# Fitting a helical minibinder to a PucR domain

How do you hold on to a surface that offers few polar partners? Our target is a PucR C-terminal helix-turn-helix domain-containing protein from Actinomycetes, and the site is largely leucine, valine, isoleucine and phenylalanine, with some charged and polar side chains among them. A binder must displace water from the greasy parts without stranding the polar ones.

Target: MLELLADLPSERVLRHHDVARINAIAAKPAGAHDVDTTEAFCVLGSLRRTAAQLHLHHSTVAARIAHVEAAMGWDLADPIDRFTATLVLVVRRIALSSAELTGADPTNVGRSR

Starting binder, 63 residues: SPEREELIRKLIAEAERLEKELKPMLAKFLATGGKDVSEEAIAKLMDKAKAYLKTLMKIVANQ

This is the structural model for those sequences.
Amino acid sequence: MLELLADLPSERVLRHHDVARINAIAAKPAGAHDVDTTEAFCVLGSLRRTAAQLHLHHSTVAARIAHVEAAMGWDLADPIDRFTATLVLVVRRIALSSAELTGADPTNVGRSR
Amino acid sequence: SPEREELIRKLIAEAERLEKELKPMLAKFLATGGKDVSEEAIAKLMDKAKAYLKTLMKIVANQ
């Protein structure tokens, strides 16, 4: 428990409202795809490139991003919101990795980040 | 294939290196709310953040 109170690590990140909202979305079966697709869009910067990379129709990518945008109050056409989203998603990934190291299942489930 | 497994191991190691570098940068940025962080430091943070997410995407793509 006390190691979870270290600096930026998983405890601080898990209490951040934006990260908690993203985790709530990702906890639902379809929501995990929405978050992962939005993550790829933040890296690639274009709907077309994201669709090509993920082997998805552009309308599927757009719908997945729109779900995350609506839940988070983001407009990812806006570079400032894209910056915020990128940081939130990185913080989430680091927090998930840290939770596994500090007491999660030793089978390494979820190391596919 | 053995080649693909080795690639995945290298990508995981790279993701772990990037995570280790990102933690103190994020801690500083979040503690100050981005205040007193230069434009250069913000750009470096973003480059490394995108590299980390891209590395994670490559791991998934090769599984």
């Amino acid at each position: 428990m006390l190691e979870l109170l270290a600096d930026l690590p998983s405890e601080r990140v898990l209490r951040h409202h934006d990260v908690a909202r993203i985790n709530a979305i990702a906890a639902k079966p379809a929501g995990a795809h929405d978050v992962d697709t939005t993550e790829a869009f933040c890296v690639l910067g274009s709907l077309r490139r994201t669709a090509a990379q993920l082997h998805l129709h552009h309308s599927t990518v757009a719908a997945r991003i729109a779900h995350v945008e609506a839940a988070m109050g983001w407009d990812l056409a806006d570079p400032i919101d894209r910056f915020t989203a990128t940081l939130v998603l990185v913080v989430r990934r680091i927090a998930l990795s840290s939770a596994e190291l500090t007491g999660a299942d030793p089978t390494n489930v979820g190391r596919s980040r | 294939s053995p080649e693909r497994e080795e690639l995945i191991r290298k990508l995981i190691a790279e993701a772990e290196r990037l995570e280790k570098e990102l933690k103190p940068m994020l801690a500083k940025f979040l503690a100050t709310g981005g205040k007193d962080v230069s434009e250069e430091a913000i750009a470096k943070l973003m480059d490394k953040a995108k590299a980390y997410l891209k590395t994670l995407m490559k791991i998934v793509a090769n599984q």

Every structure here, and every verdict on binding, comes from computation rather than measurement. Each mutant is built from, and compared with, the best design so far, which we call the template. Replacements are always in the binder.

## 1. E19I, L56E and V60I

E19 touches target I94 and hydrogen-bonds to S97, L56 lies against target R93, and V60 has no steady partner. Do these replacements make a weaker binder?

Yes, far weaker in prediction. The binder shifts: I19 meets target V90 and V91, E56 bonds to S97, and I60 reaches R93. Despite further gains near the binder's N-terminus, its K23, L26 and F29 lose nonpolar contacts, which probably matter more.

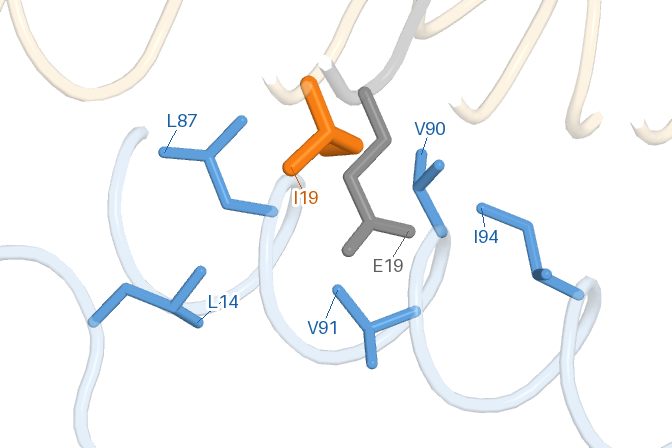
E19I near target V90, V91 and I94, with the old binder overlaid on the new pose; old side chains are gray, new ones orange and target residues blue. Throughout, dashed lines are the polar contacts of just the one model drawn; the text goes by what most predictions agree on, which may be fewer bonds.

## 2. I12K and K54A

I12 makes no steady target contact, while K54 rests on target V43. Does the mutant attach better than before?

Yes, it is predicted to attach better. K12 also lacks a partner, and A54 only grazes V43, so the contacts do not explain the gain. Both replacements enter the template.

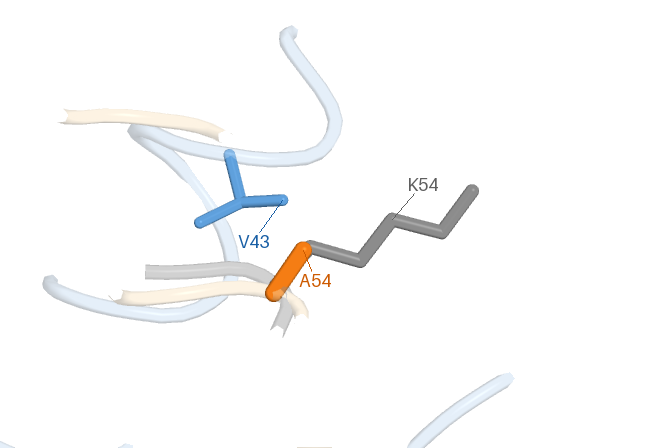
K54A beside target V43.

## 3. L30F, A31G and M46N

L30 touches target L14, A31 has no steady partner, and M46 covers target F83 and T86. Does this mutant gain or lose affinity?

It gains predicted affinity. F30 spans target V13, L87 and V91, G31 adds no contact, and N46 keeps only F83. A broad ring filling a nonpolar patch is a plausible reason, though we cannot separate the three replacements. All are carried forward.

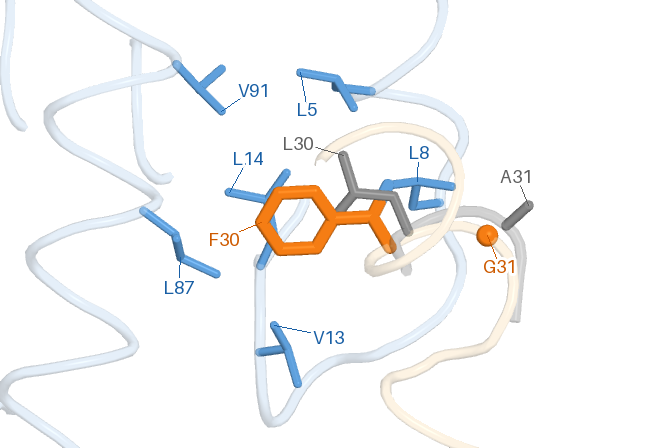
L30F and A31G with target V13, L14, L87 and V91.

## 4. E16Q, A49M and M57E

E16 has no steady contact, A49 skims target T86, L87 and V90, and M57 lies on target A40 and V43. Do the replacements impair binding?

No, modelled binding is left about intact. Q16 remains unengaged. M49 presses on target F83, T86, L87 and V90, but binder L45 loses L87, and E57 trades its packing for a salt bridge to target R113. Gains and losses may cancel, and the template stays.

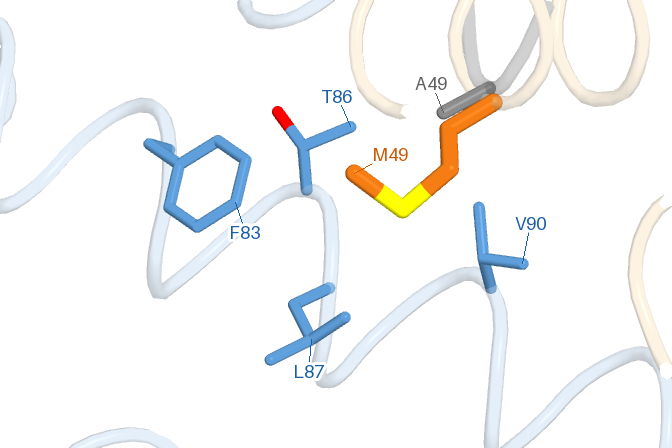
A49M among target F83, T86, L87 and V90.

## 5. A49V and L53W

A49 lightly meets target T86, L87 and V90, while L53 nestles among target E39, V43, L89 and V90. Does enlarging both make a better binder?

No, the prediction is a far worse one, with no reliable placement on the target. Tryptophan may overfill the space leucine occupies, and branched valine may add to the crowding.

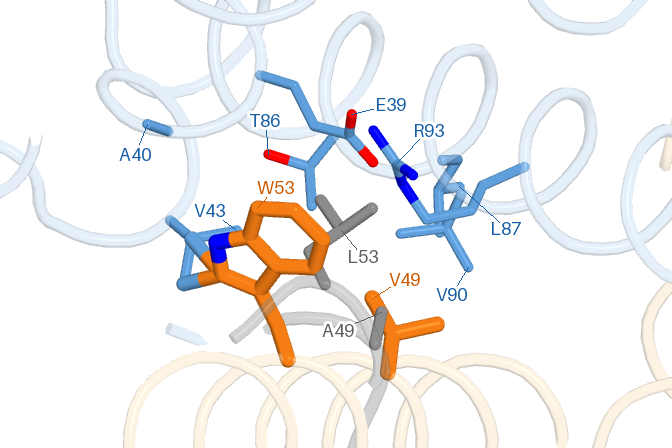
L53W and A49V near target E39, V43, L87 and V90.

## 6. K23Q and K50R

K23 leans on target I94, and K50 on target V43. Would you expect this mutant to bind more weakly?

It is indeed computed to be weaker. R50 keeps V43 and adds hydrogen bonds to the backbone of target C42 and V43, while Q23 only brushes target M1 and I94. Glutamine may supply less nonpolar cover than lysine's long carbon chain.

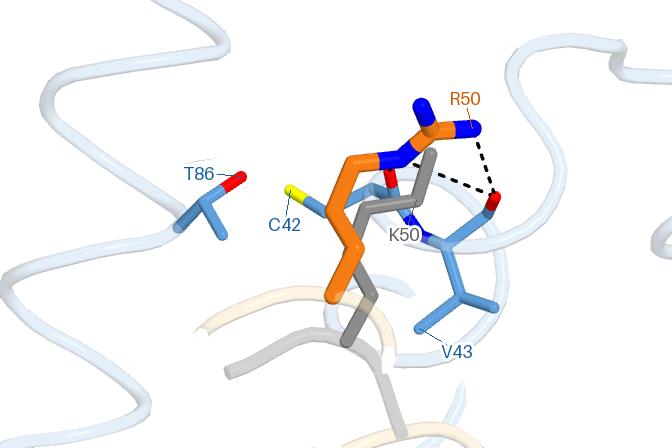
K50R beside target C42, V43 and T86.

## 7. I42M, L53D and M57F

I42 touches target F83, L53 sits between target E39, V43, L89 and V90, and M57 covers target A40 and V43. Is attachment better after these replacements?

No, predicted attachment is much poorer, and no dependable pose emerges. Aspartate is the natural suspect, since it would put a negative charge among hydrocarbons and near target E39.

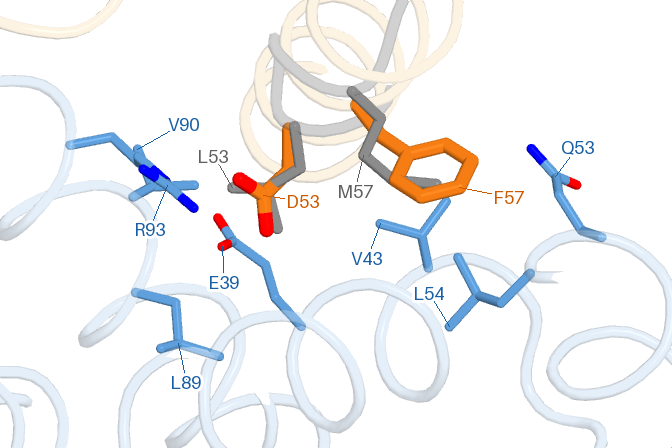
L53D and M57F near target E39, V43, L89 and V90.

## 8. E16N and Y52G

E16 has no steady partner, and Y52 lies across target V90, R93 and I94. Does affinity rise or fall?

Predicted affinity falls sharply, and the binder's position becomes uncertain. Glycine removes the whole ring and tends to loosen helices, and either effect could contribute.

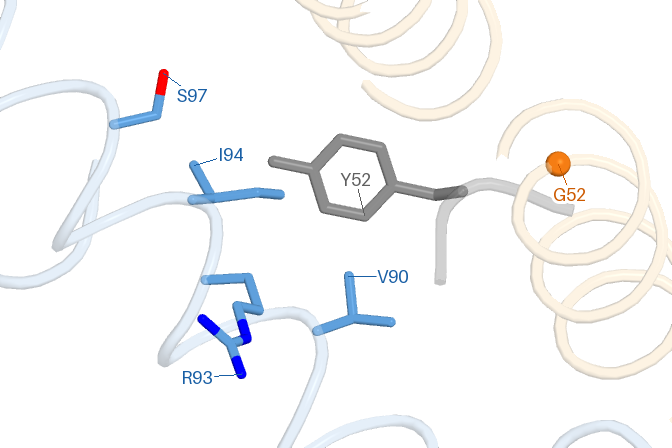
Y52G, overlaid on the template's pose, near target V90, R93 and I94.

## 9. E19D, K23S and L26W

E19 bonds to target S97, both E19 and K23 touch target I94, and L26 meets target L5 and V91. Is binding impaired?

Yes, severely in the model, which settles on no trustworthy arrangement. The two shortened side chains may fall short of I94, while tryptophan may be too bulky for leucine's place.

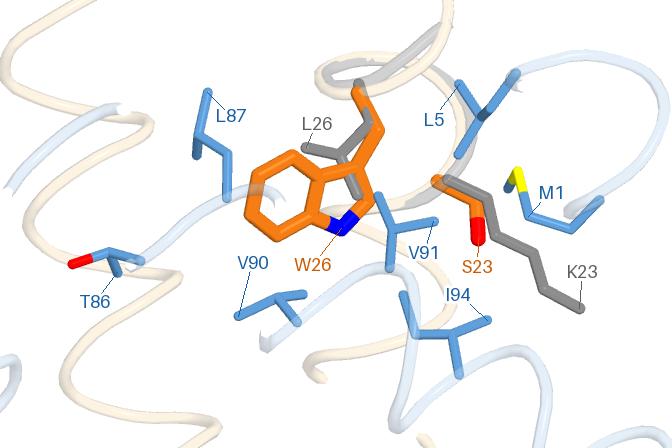
L26W and K23S, overlaid on the template's pose, near target L5, V91 and I94.

## 10. N46K and L53I

N46 touches target F83, and L53 contacts target E39, V43, L89 and V90. Does this pair make a better binder?

No, a much worse one is predicted. The pose shifts, with K46 still on F83 but I53 no longer reaching L89. Isoleucine has leucine's atoms but branches closer to the backbone, so shape may matter here, although the lysine could share the blame.

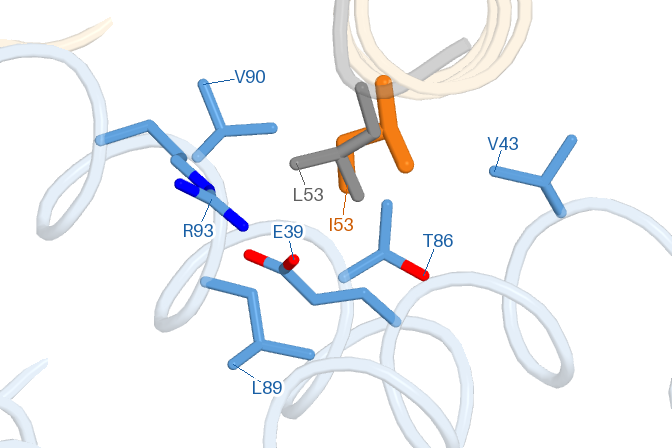
L53I among target E39, V43, L89 and V90.

## 11. K23R, L26A and L53D

K23 rests on target I94, L26 on target L5 and V91, and L53 in the hollow by target V43 and L89. Is the mutant a weaker binder?

Yes, far weaker by prediction, without a credible pose. Alanine removes packing from the first helix while aspartate brings charge into a mostly nonpolar contact on the second, so both helices probably lose their hold.

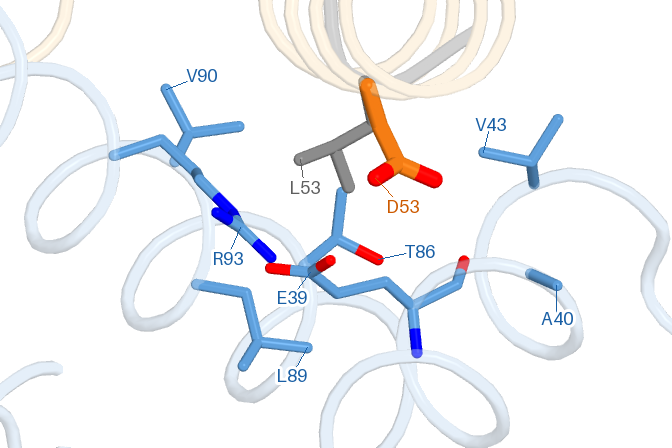
L53D, overlaid on the template's pose, near target E39, V43, L89 and V90.

## 12. L26Y and L53Y

L26 meets target L5 and V91, and L53 meets target E39, V43, L89 and V90. Do two tyrosines attach better?

No, they are expected to attach far less well, and the complex is poorly defined. Rigid rings with polar tips may not fit where the leucines do.

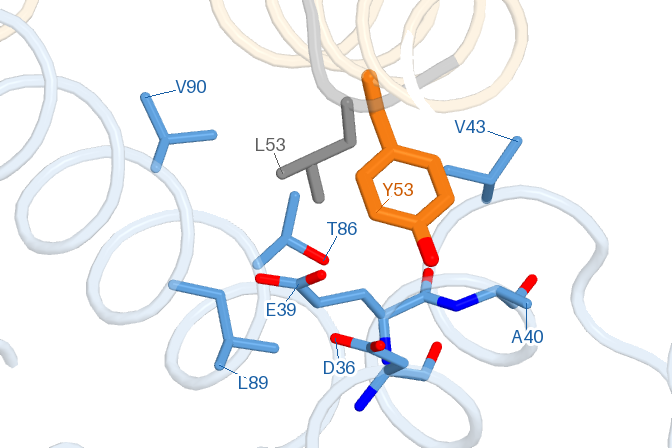
L53Y, overlaid on the template's pose, near target E39, V43, L89 and V90.

## 13. K23I, A49S and K50I

K23 touches target I94, A49 grazes target T86, L87 and V90, and K50 touches target V43. Is affinity gained or lost?

Neither, as predicted affinity is about unchanged. The pose shifts, yet all three positions keep their partners. This suggests that the lysines serve through their carbon chains more than their charges. We keep the existing template.

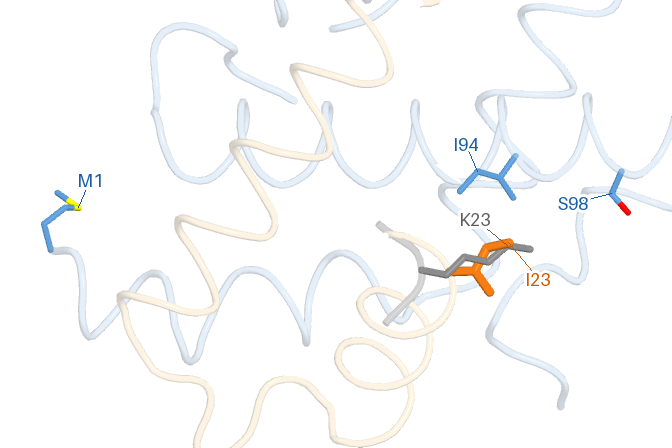
K23I near target M1, I94 and S98.

## 14. Y52D and L53K

Y52 covers target V90, R93 and I94, and L53 covers target E39, V43, L89 and V90. Does introducing two charges impair binding?

Yes, computed binding suffers greatly, and no convincing pose remains. We might imagine salt bridges to target R93 and E39, but the lost nonpolar packing probably outweighs any such attraction.

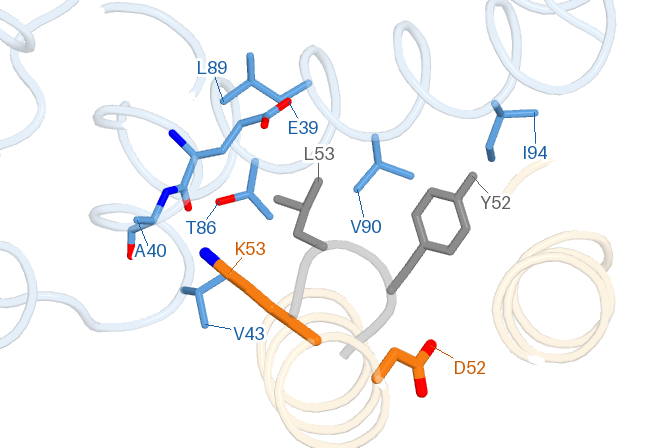
L53K and Y52D, overlaid on the template's pose, near target E39, V43, V90 and I94.

## 15. F30Y, L53V and Q63K

F30 lies on target V13, L87 and V91, L53 reaches target E39, V43, L89 and V90, and Q63 has no steady contact. Is the mutant a better binder?

No, it is predicted to be far worse and cannot be placed with confidence. Valine may be too short, and tyrosine's hydroxyl may lack a partner in this greasy patch.

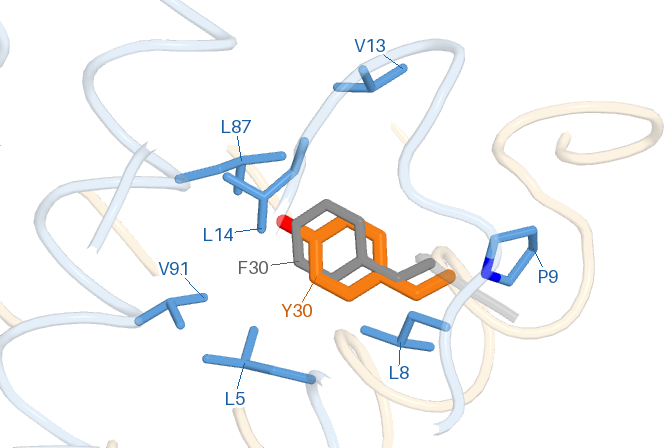
F30Y near target V13, L87 and V91.

## 16. F30M and Y52Q

F30 covers target V13, L87 and V91, and Y52 covers target V90, R93 and I94. Does replacing both rings weaken the binder?

Yes, greatly in prediction. The binder adopts a different pose, with M30 on target E39 and A40 and Q52 on target F83. The rings probably help fix its orientation.

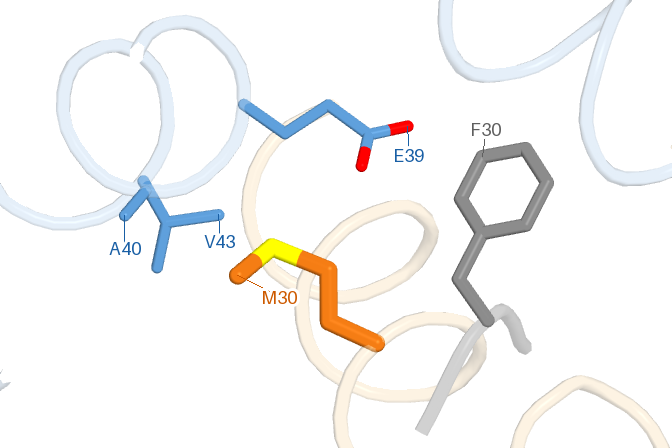
F30M near target E39, A40 and V43, with the old binder overlaid on the new pose.

## 17. K23I and F29Y

K23 contacts target I94, and F29 contacts target V13, F83 and L87. Does the mutant attach better?

No, modelled attachment is about as before. I23 keeps I94, while Y29 keeps F83 and L87 but loses V13, so that last contact seems dispensable. The template is unchanged.

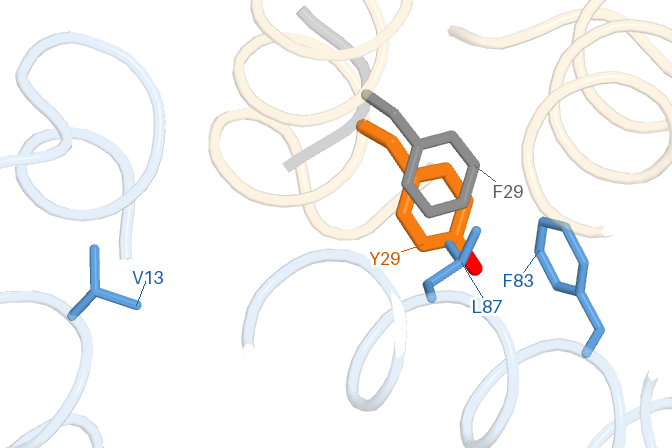
F29Y beside target V13, F83 and L87.

## 18. F29W, F30M and I42V

F29 touches target V13, F83 and L87, F30 touches target V13, L87 and V91, and I42 touches target F83. Does this mutant gain or lose affinity?

It loses predicted affinity. W29 retains F83 and L87, and V42 retains F83, but M30 meets only target L14. Uncovering the patch under F30 is a likely cause.

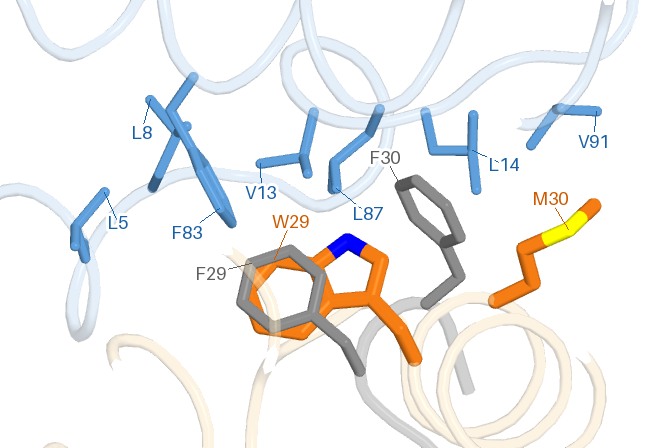
F30M and F29W near target V13, L14, F83, L87 and V91.

## What does this target want?

The best design is mutant 3, carrying I12K, L30F, A31G, M46N and K54A. It is predicted to bind better than the start, with a confidently modelled interface.

Final binder: SPEREELIRKLKAEAERLEKELKPMLAKFFGTGGKDVSEEAIAKLNDKAKAYLATLMKIVANQ

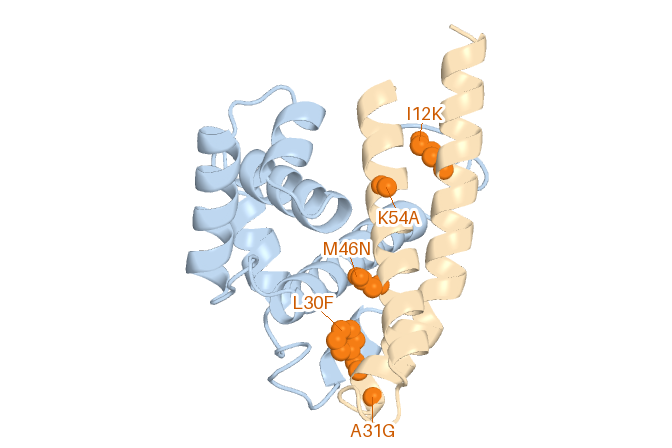
The final complex, with the target pale blue, the binder pale orange and side chains that differ from the start as orange spheres.

The predictions favor well-fitted nonpolar packing from both binder helices, though replacements always come in groups, so single-position preferences are inferences. On the first helix, they favor leucine at 26 against target L5 and V91, a ring at 29 against F83 and L87, and phenylalanine at 30 over V13, L87 and V91. Glutamate at 19 offers a hydrogen bond to target S97, and lysine or isoleucine at 23 covers target I94.

On the second helix, they favor tyrosine at 52 across target V90, R93 and I94, and leucine at 53 among E39, V43, L89 and V90. Binder I42, L45, N46 and L56 complete the contact, along with positions 49, 50 and 57, which tolerate some variation.

They disfavor removing the rings at 30 and 52, changing the size of 26, and putting charge, bulk or a differently branched side chain at 53. Added hydrogen bonds and salt bridges bring no predicted gain in these mutants, where they come with lost nonpolar packing.